# A helical minibinder on a bacterial flavin reductase-like domain

The binder covers a mixed surface of a bacterial flavin reductase-like domain-containing protein: a patch of aromatic and small residues, a short strand and a lysine-bearing helix, with charged loops at the rim. The starting design, 64 residues long, meets it through its second and third helices. Every structure and binding outcome here is computed, not measured.

Target: MKEVSYKDLKFNPFNLLGKEWMLLSAGNEPDGCNTMTISWGHLGCIWGHNDPTVVVYIRPNRYTKTFVDKEDYFTLCVMDASFKKQMAYLGSVSGRDEDKIGKTGLTKVFAENSIYFKEAKLVLVCKKQYAADLKESGFIDKEVFDQAYPNGDLHTMYVGKIEKILVRDDEYLGK

Starting binder: QKLSEAQRNSGEGFFEFLRQEREKLKKENPNGKISSEEYLRFLDEKWDEYAPLFFSSFLSSSFR

Each mutant is built on and compared with the current lead, initially this starting design.

## Helix 2 and the target's W21 patch

The first mutant combines L18E and L59Y, and predicted binding worsens sharply. Binder L18 lies against target A88 and S92, while binder L59 has no steady partner. The mutant has no reliable pose, but burying a carboxylate beside an alanine is a plausible cost.

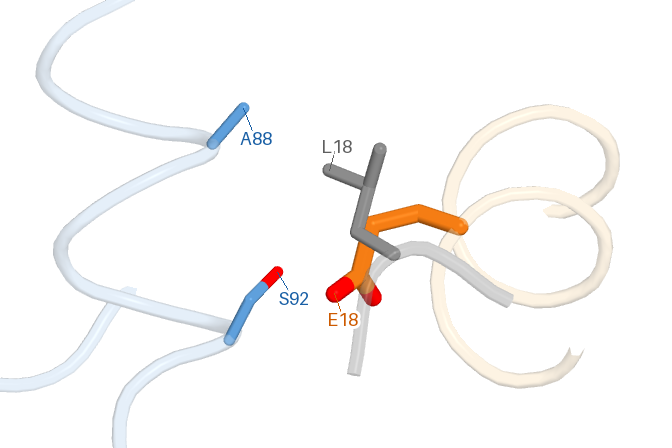
L18E beside target A88 and S92, with the old side chain gray, the new one orange and target residues blue. Here and below, any dashes link polar atoms that lie close in one sampled model; the text counts only contacts that most of the models share.

Set E12N with F54H against the current lead, and the mutant is predicted to bind far more weakly. Binder E12 rests on target W40 and makes a backbone hydrogen bond to target S39; binder F54 touches target W21. With no dependable placement for the mutant, either swap could be responsible.

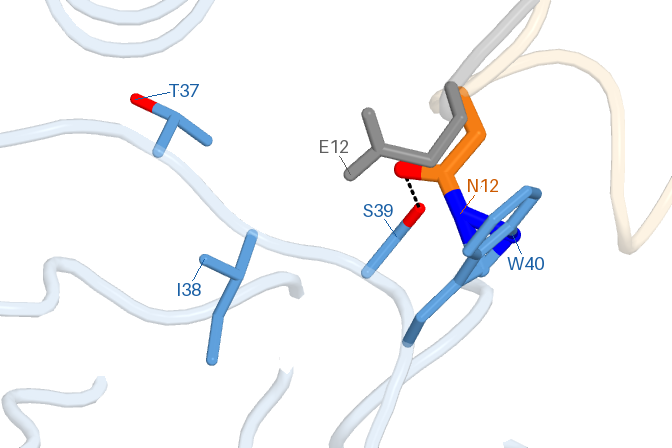
E12N with target T37, I38, S39 and W40.

Modeled next are F15Y and R19L, which appear to impair binding badly. Binder F15 sits among target W21, T37 and G91, where an added hydroxyl may not fit. Binder R19, despite the like charge of target R62 nearby, hydrogen-bonds to the target's G91 backbone, which a leucine side chain cannot do. No convincing pose emerges.

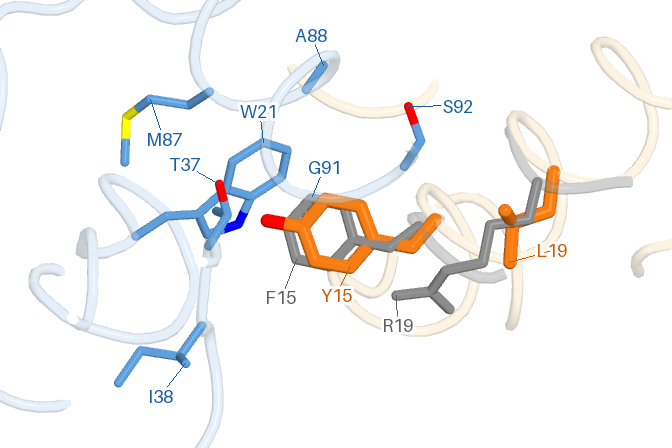
F15Y and R19L with target W21, T37, A88, G91 and S92.

## Helix 3 and the target's Y89 face

With L43M and F58D, predicted binding holds. Binder M43 keeps the leucine's contact with target Y89 and adds A88, while binder D58 gives up the phenylalanine's contact with target K19. The changes may offset each other or both matter little, and neither is kept.

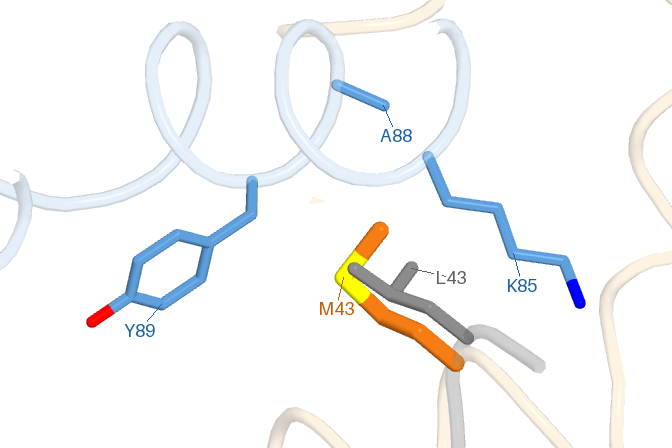
L43M with target K85, A88 and Y89.

Against the current lead, the S4T and S36Y mutant is predicted to bind tighter. Binder position 4 has no steady partner either way. Binder Y36 trades the serine's hydrogen bond to target E98 for contact with target Y89, still touching K103. The pose shifts, and binder E37 loses its salt bridge to that lysine. The broader aromatic contact probably helps, though it is not tested alone. Both swaps carry forward.

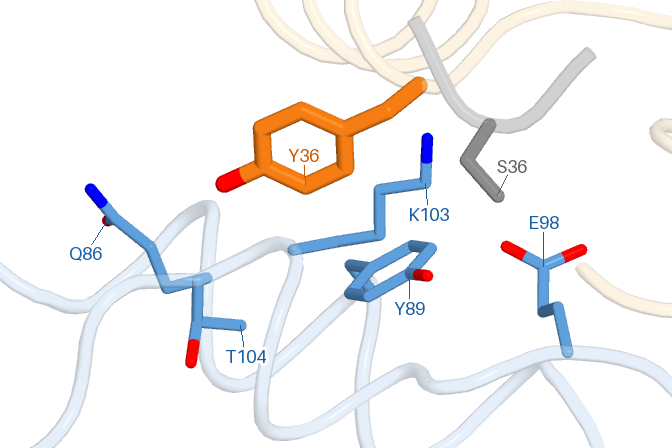
S36Y with target Y89, E98 and K103.

## Helix 2 and the target surface from W21 to E98

Here the model has F15Y and F55Y, which appear to weaken binding greatly. Both binder phenylalanines lean on target W21, and the mutant cannot be placed with confidence. F15Y has now fared poorly with different partners, suggesting that its niche dislikes a hydroxyl.

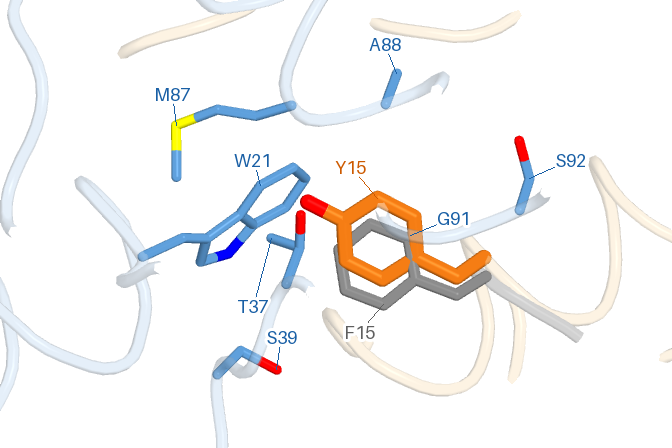
F15Y with target W21, T37, A88 and G91.

For R22V with F63D, predicted binding worsens. Binder R22 lies along target V93 and forms a salt bridge with E98; the short, neutral valine only grazes target S92, and the pose shifts. Binder position 63 has no steady contact before or after, so losing the arginine is the likelier cause.

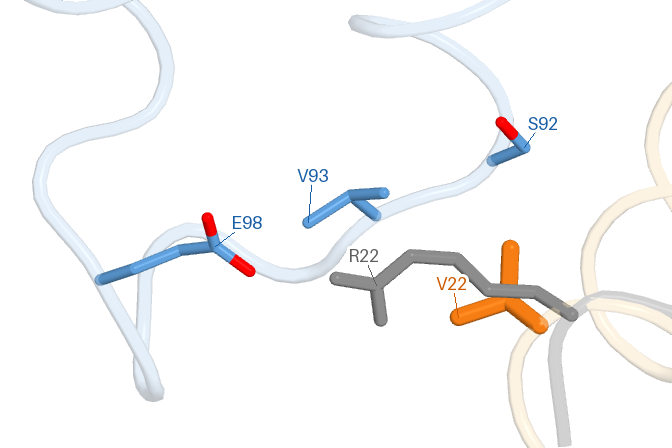
R22V with target S92, V93 and E98.

Beside the current lead, G11T with F15S is expected to bind far more weakly. Binder G11 only brushes target S39 and W40, whereas binder F15 fills the space by target W21, T37 and G91. Serine would leave much of that space empty, though no trustworthy pose is available to confirm it.

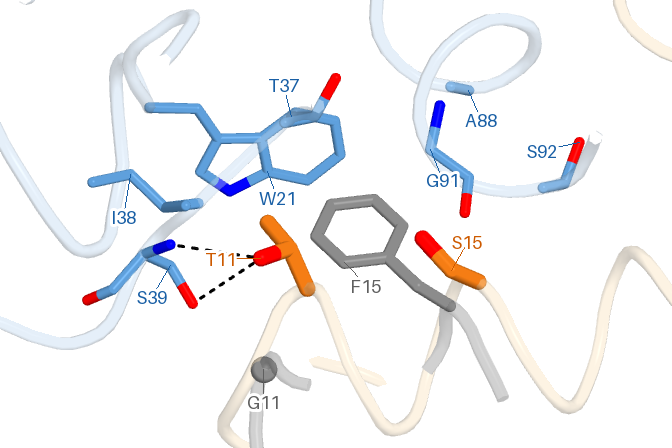
G11T and F15S with target W21, T37, S39 and G91.

The next model carries F15V and L59Q, and binding appears much impaired, again without a settled pose. Binder L59 merely skims target N15 and K19, so suspicion falls on position 15. Valine is hydrophobic, but probably too short to replace the ring.

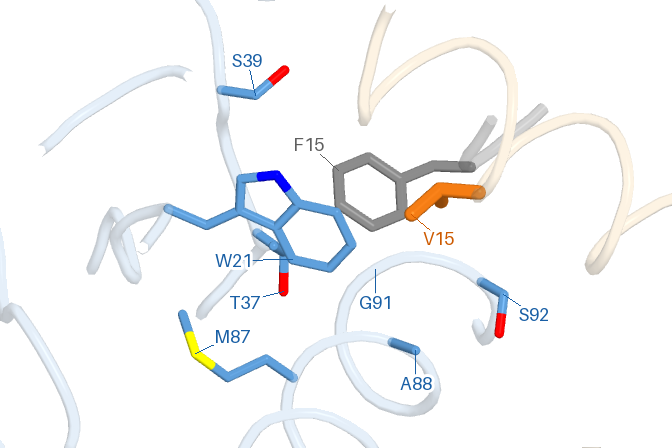
F15V with target W21, T37, A88 and G91.

## The flanks of the interface

With Q7L and F58W, predicted binding improves. Neither old side chain has a steady partner in the current lead. Binder L7 now meets target W40 and P150, and binder W58 spreads over target F14, G18 and K19. Binder Q1 and K2 also reach target N151 and P150, respectively. Added nonpolar contact at both ends plausibly explains the gain, and both swaps stay.

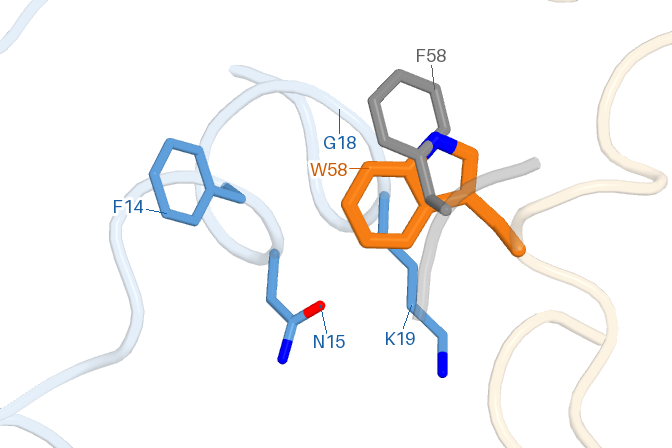
F58W with target F14, N15, G18 and K19.

Compared with that lead, the E21Q and L40M mutant is predicted to bind tighter. Binder position 21 has no steady target contact in either form. Binder L40 only grazes target K85 and Y89, while the longer, flexible methionine settles against both and Q86. That fit is the visible explanation, although removing a charge could also contribute. Both are kept.

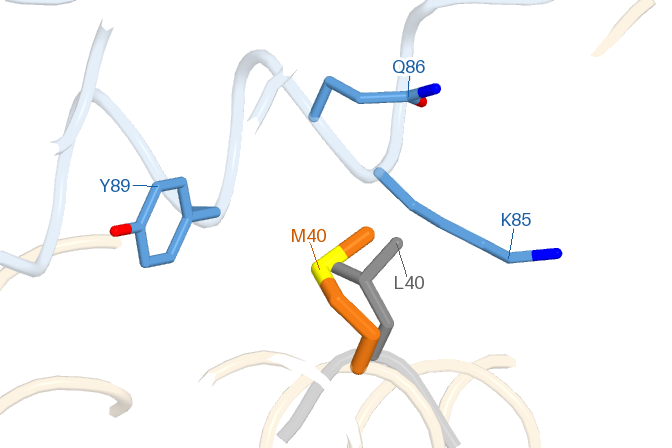
L40M with target K85, Q86 and Y89.

Modeled together, G11M and S62D appear to enhance binding. Binder G11 offers only a backbone hydrogen bond to target S39; methionine reaches across target W21, T37, I38 and S39. Binder D62 touches target K19 less than the serine does, and binder L7 and F14 lose their contacts with target W40 and W21, respectively. Filling space at position 11 seems the likelier benefit, and this mutant becomes the current lead.

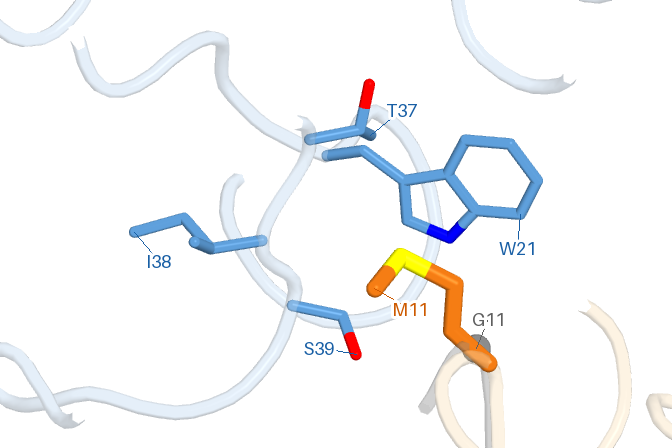
G11M with target W21, T37, I38 and S39.

## The N-terminus and the central contacts

For T4V with L18S, predicted binding falls steeply and the pose becomes uncertain. Binder T4 by now lies against target Q147 and P150, hydrogen-bonding to the Q147 backbone; valine has a similar shape but no hydroxyl. Binder L18 only lightly touches target A88 and S92, though it may also support the binder's own fold.

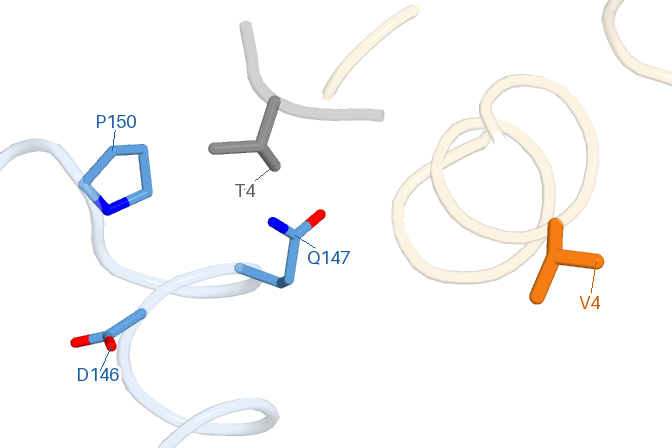
T4V, laid onto the current lead's pose, with target D146, Q147 and P150.

Relative to the current lead, L7A with Y39F is predicted to bind far more weakly. Binder A7 no longer reaches target P150, and binder Q1 and K2 lose contacts with that loop. Binder F39 keeps target Y89 but loses V93 and the tyrosine's hydrogen bond to S92. Either set of losses could account for the drop.

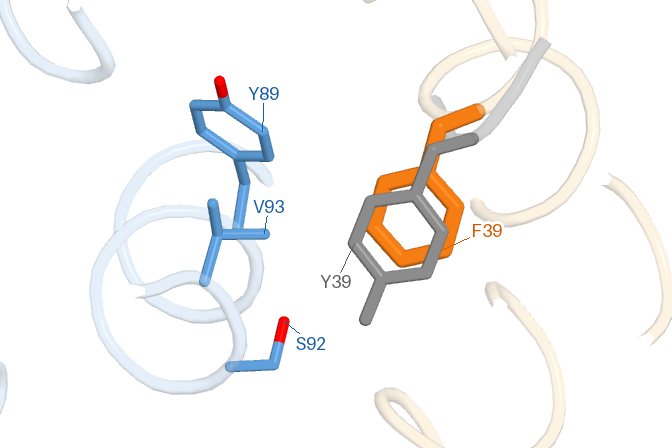
Y39F with target Y89, S92 and V93.

Modeled here are F15W and L18A, which appear to damage binding severely. Binder W15 keeps the phenylalanine's neighbors and adds target I38 and S92, but binder M11 loses target T37 and I38. Binder A18 only brushes target S92. The larger ring may crowd the methionine, or the leucine may be missed; a wider footprint need not mean a better fit.

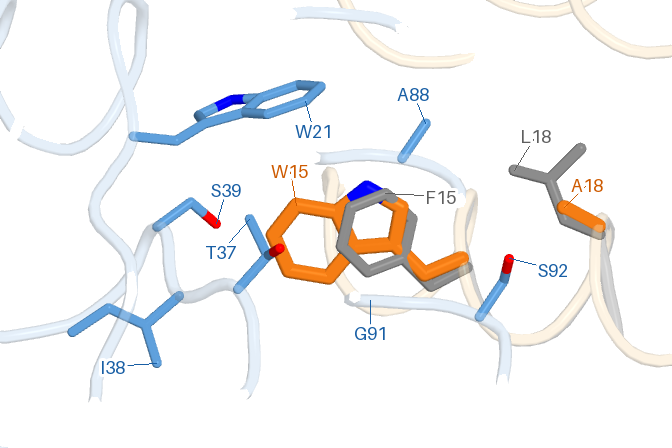
F15W and L18A with target W21, T37, I38, A88 and S92.

With E12Q and R22G, predicted binding worsens greatly, leaving no credible pose. Binder E12 now forms a salt bridge with target R59 and a hydrogen bond with H155, while binder R22 pairs with target E98. The swaps remove both charges, and glycine may also loosen the helix.

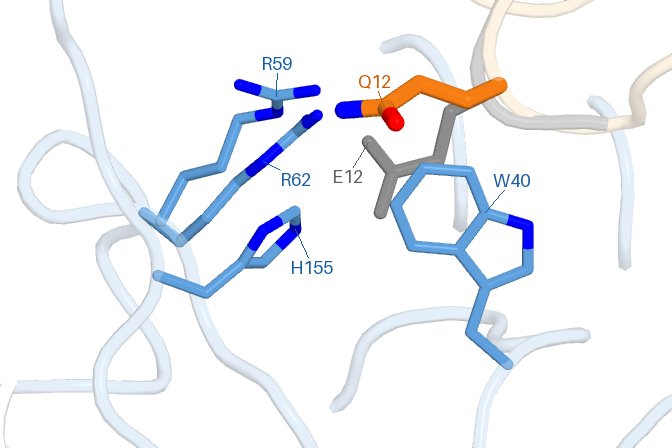
E12Q with target W40, R59, R62 and H155.

## What this surface asks of a binder

The best design carries S4T, Q7L, G11M, E21Q, S36Y, L40M, F58W and S62D. It is predicted to bind far better than the start, with a confidently modeled interface.

Final binder: QKLTEALRNSMEGFFEFLRQQREKLKKENPNGKISYEEYMRFLDEKWDEYAPLFFSSWLSSDFR

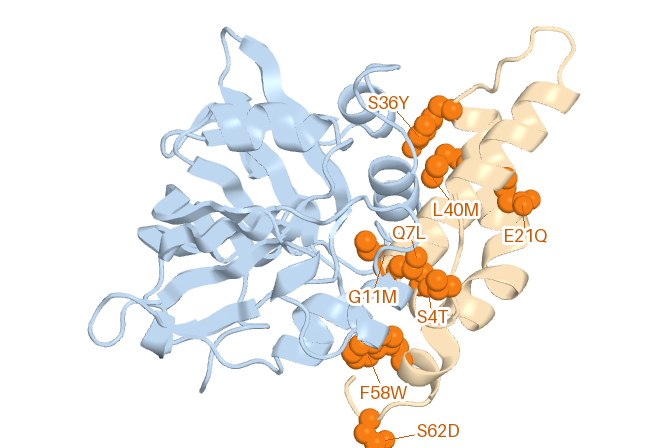
The final complex, with the target pale blue, the binder pale orange and side chains that differ from the start as orange spheres.

Since swaps always come in pairs, preferences at single positions are inferences. At the center, the predictions favor phenylalanine at binder position 15, against target W21, T37, A88 and G91, with methionine at 11 and leucine at 18. Along helix 3 they favor tyrosines at 36 and 39 and methionine at 40 around target Y89. Binder W47 and F55 also meet target W21, and tryptophan at 58 covers target F14 and G18. Near the N-terminus, threonine at 4 and leucine at 7 suit the target's Q147 to P150 stretch.

The favored polar contacts pair binder E12 with target R59, binder R22 with target E98 and binder D44 with target K85, while binder R19 and Y39 hydrogen-bond to target G91 and S92, respectively. The predictions argue against resizing or adding a hydroxyl to binder F15, shrinking or charging L18, removing the charges at 12 and 22, or stripping the hydroxyls at 4 and 39. They favor keeping these anchors and filling the space around them with larger, mostly nonpolar side chains.